A tyrosine on one of the target's strands was the landmark of this site: the starting binder laid leucines against it and hydrogen-bonded to its backbone. The target was a Nudix hydrolase domain-containing protein from Thermosporothrix, and the binder an 84-residue minibinder. Nothing here was measured; all structures and outcomes were predicted.

Target sequence: MLLMQREDLRCWSLPGGMVEPGEVASEAARREVFEETGINVHLTQLVGVYATPHFDRGHKMLFAGYPSGGTLQPCPIEALDAGYFLPQRLPETLLWWHRYMIEDMLKGVTGTFQILNVRWPPEYPSRAEAFAALREDAGLYVTFQKHFCTGNEDDREIMW

Starting binder: SEAIITKENLILLSPRYGLVEVDKKYISEKNIKEALRLFEEFKRLEKEGAPKEEIAAAMHKAIEYVRKVTGGKGVKPQAVITSS

That tyrosine, Y84, formed a patch with target L86. Elsewhere, the binder's C-terminal strand, residues 78 to 83, paired with the target backbone along M61 to G65 and P15 to V19. Each variant was compared with the reference, the best design so far, initially the starting binder.

## Variant 1: Q78→W

Binder Q78 lay against target M1, L2 and P67, and its side chain hydrogen-bonded to the L2 backbone. After Q78→W, the binder was predicted to hold the target more loosely than the reference did.

The tryptophan kept the backbone pairing with target G65 and reached I39, V41 and Y84, but gave up M1 and the bond to L2. The added hydrophobic contact apparently did not make up for a well-placed amide.

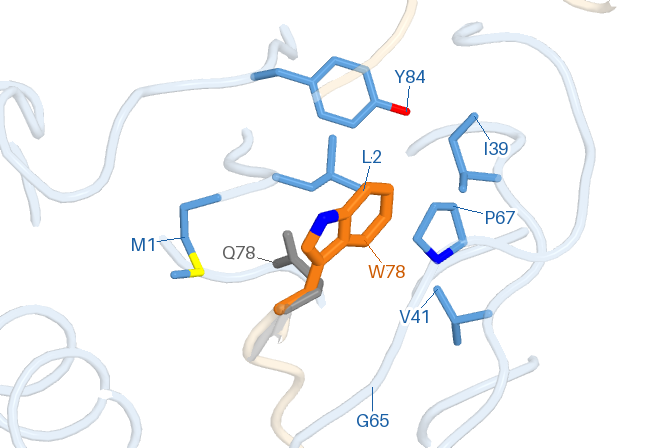
Q78→W, with the old side chain gray, the new one orange, and target residues including M1, L2, G65 and P67 blue. Throughout, dashed lines are the polar contacts of just the one model drawn; the text counts only contacts that most of the models share.

## Variant 2: A56→Y, P77→I, T82→L

Three replacements were made: A56→Y, P77→I and T82→L. Binder A56, in the second helix, grazed target T71, while P77, just before the terminal strand, rested on target A64 and M105. Binder T82 touched target V19, A25 and A29 and hydrogen-bonded to the G17 backbone. The predicted outcome for binding was a steep decline.

The binder could not be placed reliably on the target, so no contacts explained the loss and no single replacement could be blamed.

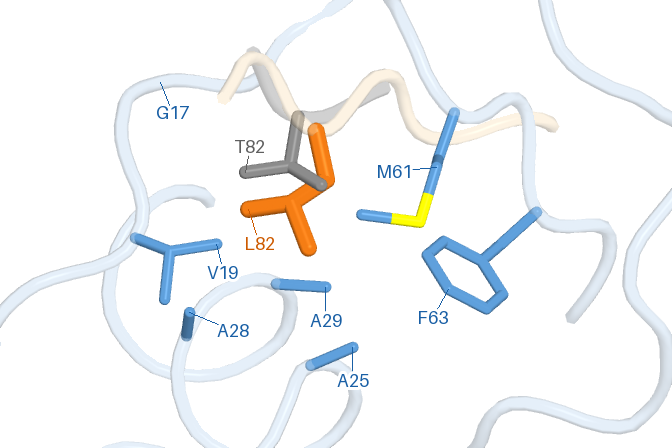
T82→L among target G17, V19, A25, A29 and F63.

## Variant 3: E2→Q

Binder E2, on the first strand, formed a salt bridge with target R89. Per the model, E2→Q probably lowered affinity for the target.

The glutamine found no lasting contact. Since it is about the size of glutamate, the missing negative charge was the likely cause.

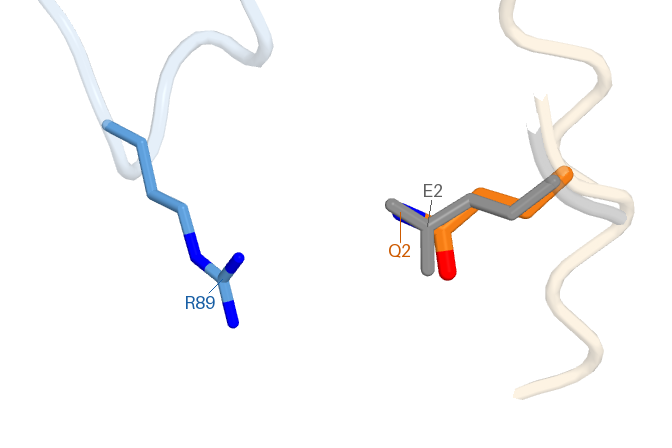
E2→Q shown with target R89.

## Variant 4: Q78→V

Q78→V put a short, branched side chain in place of the glutamine that touched target M1, L2 and P67. For this binder, the replacement was predicted to hinder binding severely.

Valine retained target G65 and P67 but lost M1 and L2. Other contacts also lapsed, including those of binder H60 with target S68 and binder V80 with target L43. Like tryptophan, valine lacked the bond to L2, and it offered less packing in return, which may explain the larger loss.

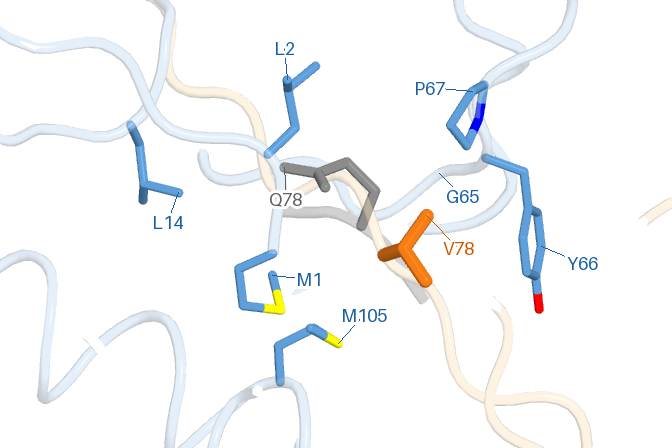
Q78→V with target M1, L2, G65 and P67.

## Variant 5: R16→N, P77→R, Q78→I

Binder R16, in a loop, formed a salt bridge with target D81 and a hydrogen bond to the A82 backbone. R16→N came with P77→R and Q78→I, at the positions facing target A64 and M105, and M1, L2 and P67, respectively. The computed result for binding was a large loss relative to the reference.

No dependable arrangement of the complex emerged. Removing binder Q78 had been costly twice and plausibly contributed, but the three effects could not be separated.

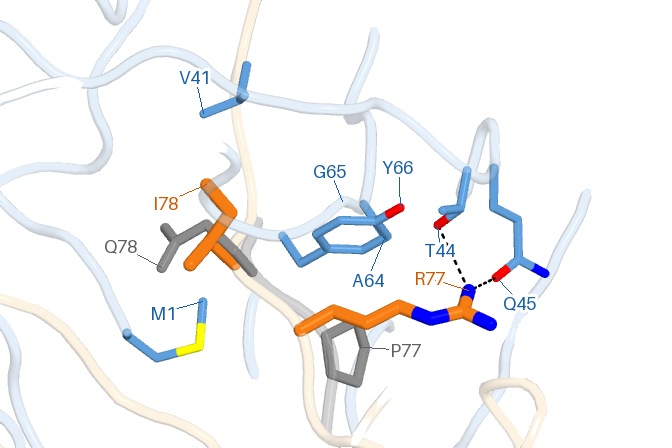
Q78→I and P77→R with target M1, T44, Q45, A64 and G65.

## Variant 6: I4→W, P77→I, T82→I

Binder I4, on the first strand, only brushed target L86 and R89. Binder P77 sat on target A64 and M105, and binder T82 beside target V19, A25 and A29. After I4→W, P77→I and T82→I, the modelled hold on the target was far looser than that of the reference.

Binder W4 settled on target L86 and R89, and the salt bridge from binder E2 disappeared. Binder I77 kept the proline's partners, while I82 lost target G17 and V19 and gained A28, E32 and F63. Given variant 3, the broken salt bridge was a plausible contributor, though no replacement was isolated.

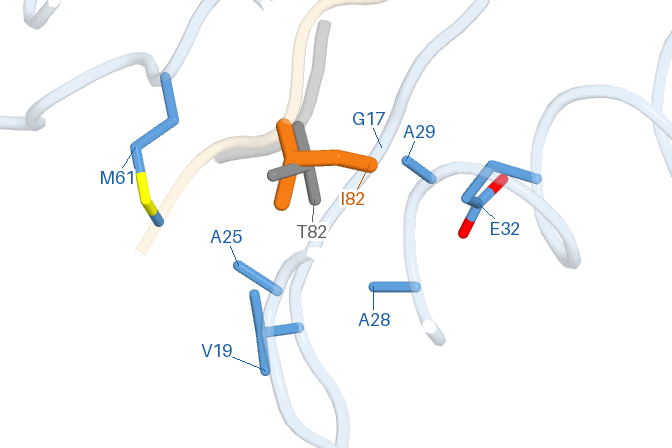
T82→I with target V19, A25, A28, A29 and E32.

## Variant 7: P15→V, A56→E

The binder received P15→V, at a loop residue whose backbone bonded to that of target Y84, and A56→E, at the helix position skimming target T71. The outcome for predicted binding was a sharp decline.

The binding geometry was too uncertain to read. Losing the rigid proline may have loosened the loop, or the new charge may have been poorly accommodated.

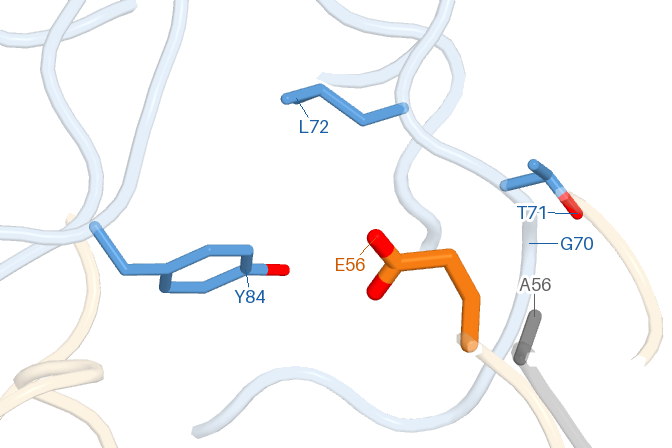
A56→E, laid onto the reference's pose, with target G70, T71, L72 and Y84.

## Variant 8: I11→T, L19→R, T82→E

On the binder's middle strands, I11 lightly touched target L86, and L19 covered target Y84 and L86. Binder T82 faced the nonpolar pocket around target A25 and A29. According to the model, I11→T, L19→R and T82→E together probably lowered affinity greatly.

Binder T11 stayed marginal, and R19 kept target Y84 but lost L86. Binder E82 bonded to the target V19 backbone but left A29, and the bond from binder E21 to target Q88 also went. Placing charges on two hydrophobic surfaces was the likely problem, although their shares were unknown.

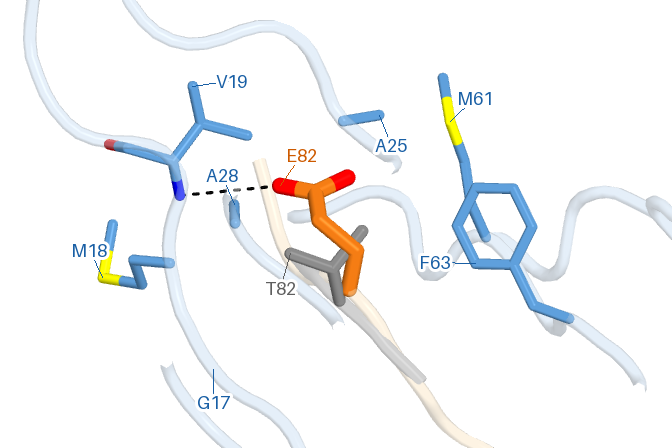
T82→E with target G17, M18, V19 and A25.

## Variant 9: L13→M, P77→Q, A79→G

Binder L13 lay on target Y84 and L86, binder P77 on target A64 and M105, and binder A79 on target L14 and M105. The combination of L13→M, P77→Q and A79→G was predicted to be roughly neutral for binding, and it was not carried forward.

The methionine shifted to target F85 and L86, the glutamine hydrogen-bonded to target T44 and Q45, and the glycine made only faint contacts. New polar bonds may have offset lost packing, or each replacement may have mattered little.

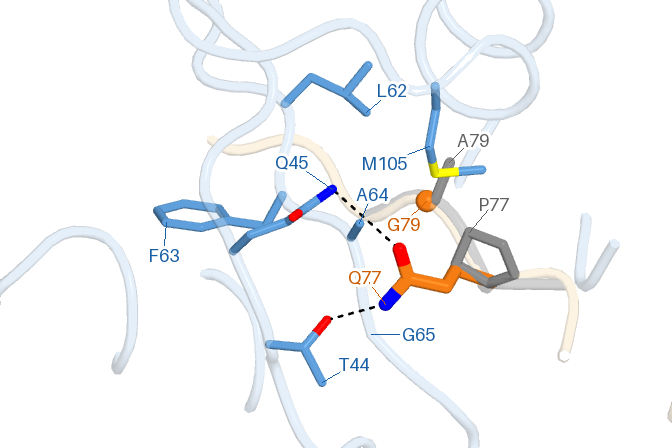
P77→Q and A79→G with target T44, Q45, A64 and M105.

## Variant 10: R16→E

R16→E reversed the charge of the binder loop residue that engaged target D81 and the A82 backbone. The predicted result for binding was a gain over the reference, and this variant took its place.

The glutamate lost those interactions and only grazed target L72 and Y84, while binder K52 gained a hydrogen bond to the target L72 backbone. The contacts did not readily explain the gain. Perhaps the arginine's salt bridge had been worth little against the cost of shedding water.

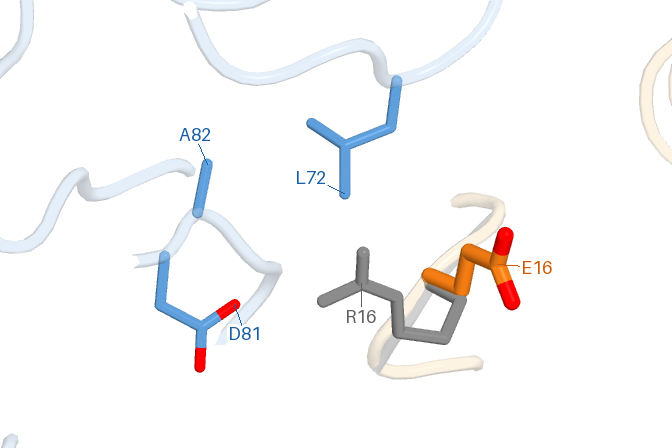
R16→E with target L72, D81 and A82.

## Variant 11: H60→F, T82→V

Binder H60, in the second helix, touched target S68, and binder T82 still bonded to target G17 at the nonpolar pocket. After H60→F and T82→V, the binder was expected to hold the target more tightly than the reference did. Both replacements were carried forward.

The phenylalanine spread across target P67, S68 and G69. The valine gave up the hydroxyl's bond but added target A28 and F63, and binder I81 picked up a backbone bond to target G17. Broader hydrophobic packing probably helped, at either position or both.

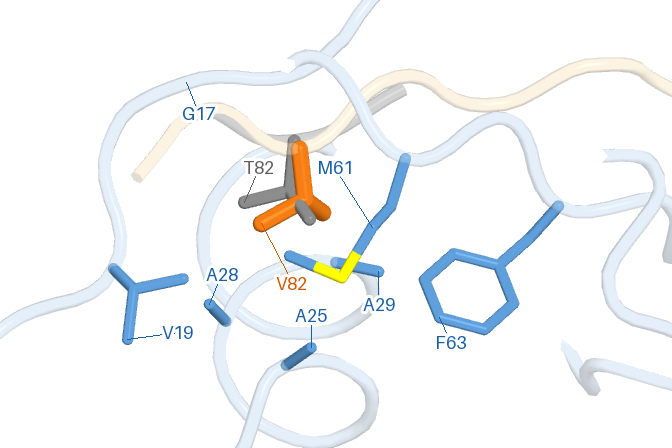
T82→V with target G17, V19, A25, A28, A29 and F63.

## Variant 12: K33→E, F60→W, V82→L

This variant combined K33→E, F60→W and V82→L. Binder K33, in the first helix, had no stable contact with the target. Binder F60 covered target P67 to G69, and binder V82 sat among target V19, A25, A28, A29 and F63. The computed outcome for binding was an improvement, and the variant became the reference.

The tryptophan extended to target I39 and hydrogen-bonded to the G70 backbone, presumably through its ring NH. The leucine kept the valine's partners, and binder E33 stayed out of the interface. The tryptophan offered the most visible explanation, but a fuller pocket or the altered charge could also have contributed.

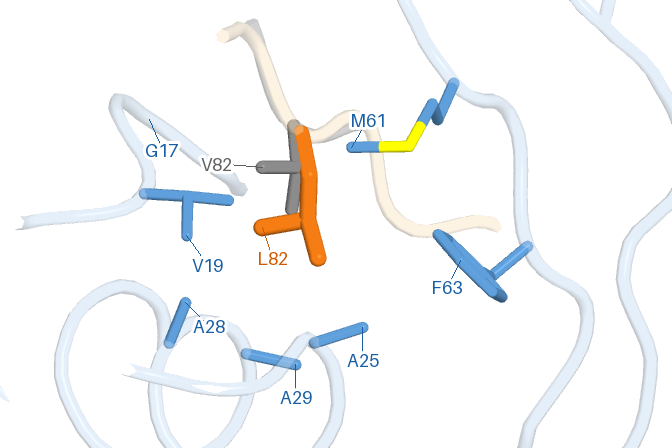
V82→L with target V19, A25, A28, A29 and F63.

## Variant 13: I4→L

Binder I4 made only glancing contact with target L86 and R89. Per the model, I4→L probably left affinity about where it was, and the reference stood.

The leucine had no persistent partner, suggesting that the isoleucine's light contact had contributed little.

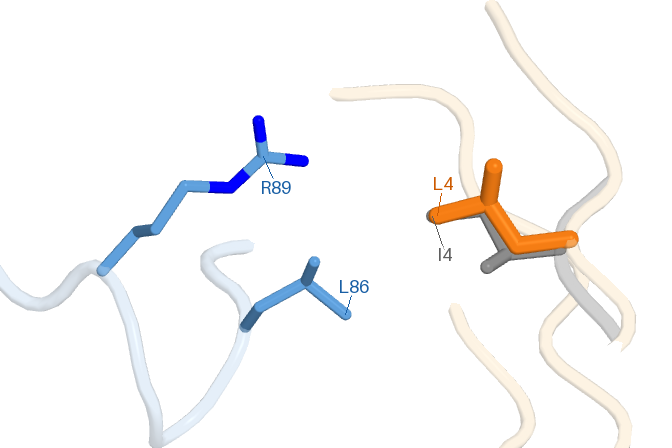
I4→L with target L86 and R89.

## Variant 14: E16→D, G18→K, E64→Q

Three binder residues at the fringe of the interface were replaced: E16 near target L72 and Y84, G18 near target Y84, and E64 near target S68. Together, E16→D, G18→K and E64→Q were predicted to hinder binding greatly.

The model gave no trustworthy placement, leaving the cause open. Glycine allows close approaches and unusual backbone angles, so a lysine there may have crowded target Y84 or strained the binder's fold.

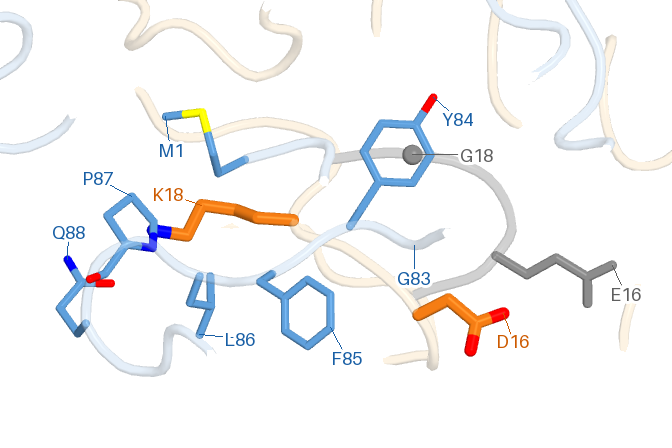
E16→D and G18→K, laid onto the reference's pose, with target G83, Y84, F85 and L86.

## Variant 15: Q78→W

Q78→W was applied to the current reference, in which the glutamine touched target M1 and L2 and bonded to the L2 backbone. The predicted result for binding was a large loss, and the glutamine stayed.

The tryptophan met target L2, V41 and P67 but again lost M1 and the bond to L2, and binder K76 came away from target L106. Losses in two backgrounds supported the inference that this spot favored the glutamine's amide.

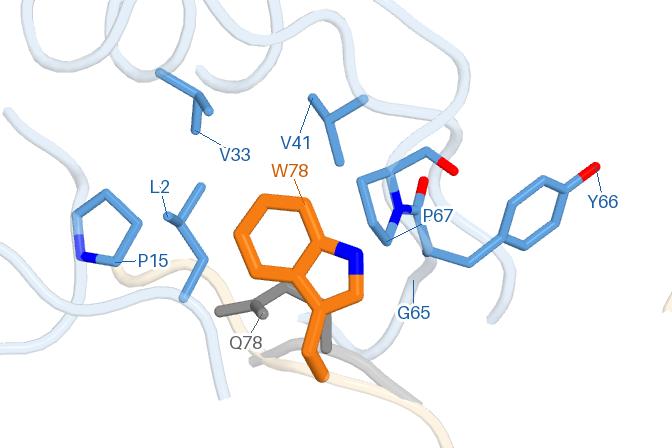
Q78→W with target L2, V41, G65 and P67.

## The resulting design and the target's preferences

The best design was variant 12, which carried R16→E, K33→E, H60→W and T82→L relative to the start. It was predicted to bind far better than the starting binder, with a confidently modelled interface.

Final binder: SEAIITKENLILLSPEYGLVEVDKKYISEKNIEEALRLFEEFKRLEKEGAPKEEIAAAMWKAIEYVRKVTGGKGVKPQAVILSS

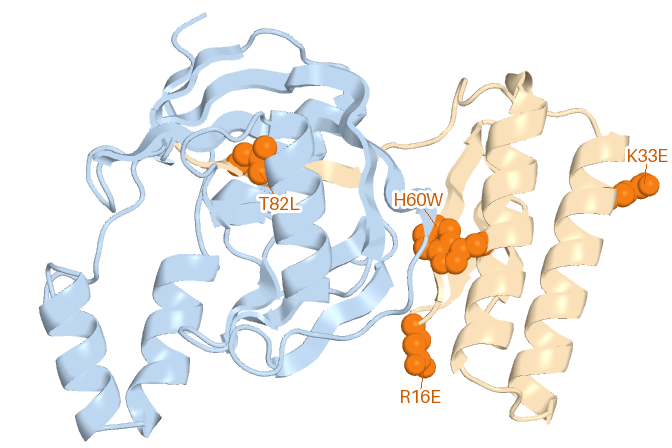
The whole final complex, with the target pale blue, the binder pale orange, and side chains that differ from the start as orange spheres.

The predictions favored a binder strand paired with the target backbone on both sides, with nonpolar residues at binder positions 79 to 81. At position 78 they favored glutamine, bonded to the target L2 backbone. The improved designs of variants 11 and 12 paired valine or leucine at 82, in the pocket of target V19, A25, A28, A29 and F63, with an aromatic at 60 over target P67 to G69. Neither position was tested alone, and leucine or isoleucine at 82 also appeared in much poorer variants, both containing P77→I.

Around target Y84, L86 and R89, the favored designs kept binder L13, L19, P15 and G18, along with the negative charge of E2. Glutamate was preferred to arginine at binder position 16, despite the lost salt bridge. The predictions argued most directly against hydrophobic replacements at 78 and against neutralizing E2. Less certainly, since the evidence came from combined replacements, they disfavored charges at binder positions 19 and 82 and disturbance of P15 or G18.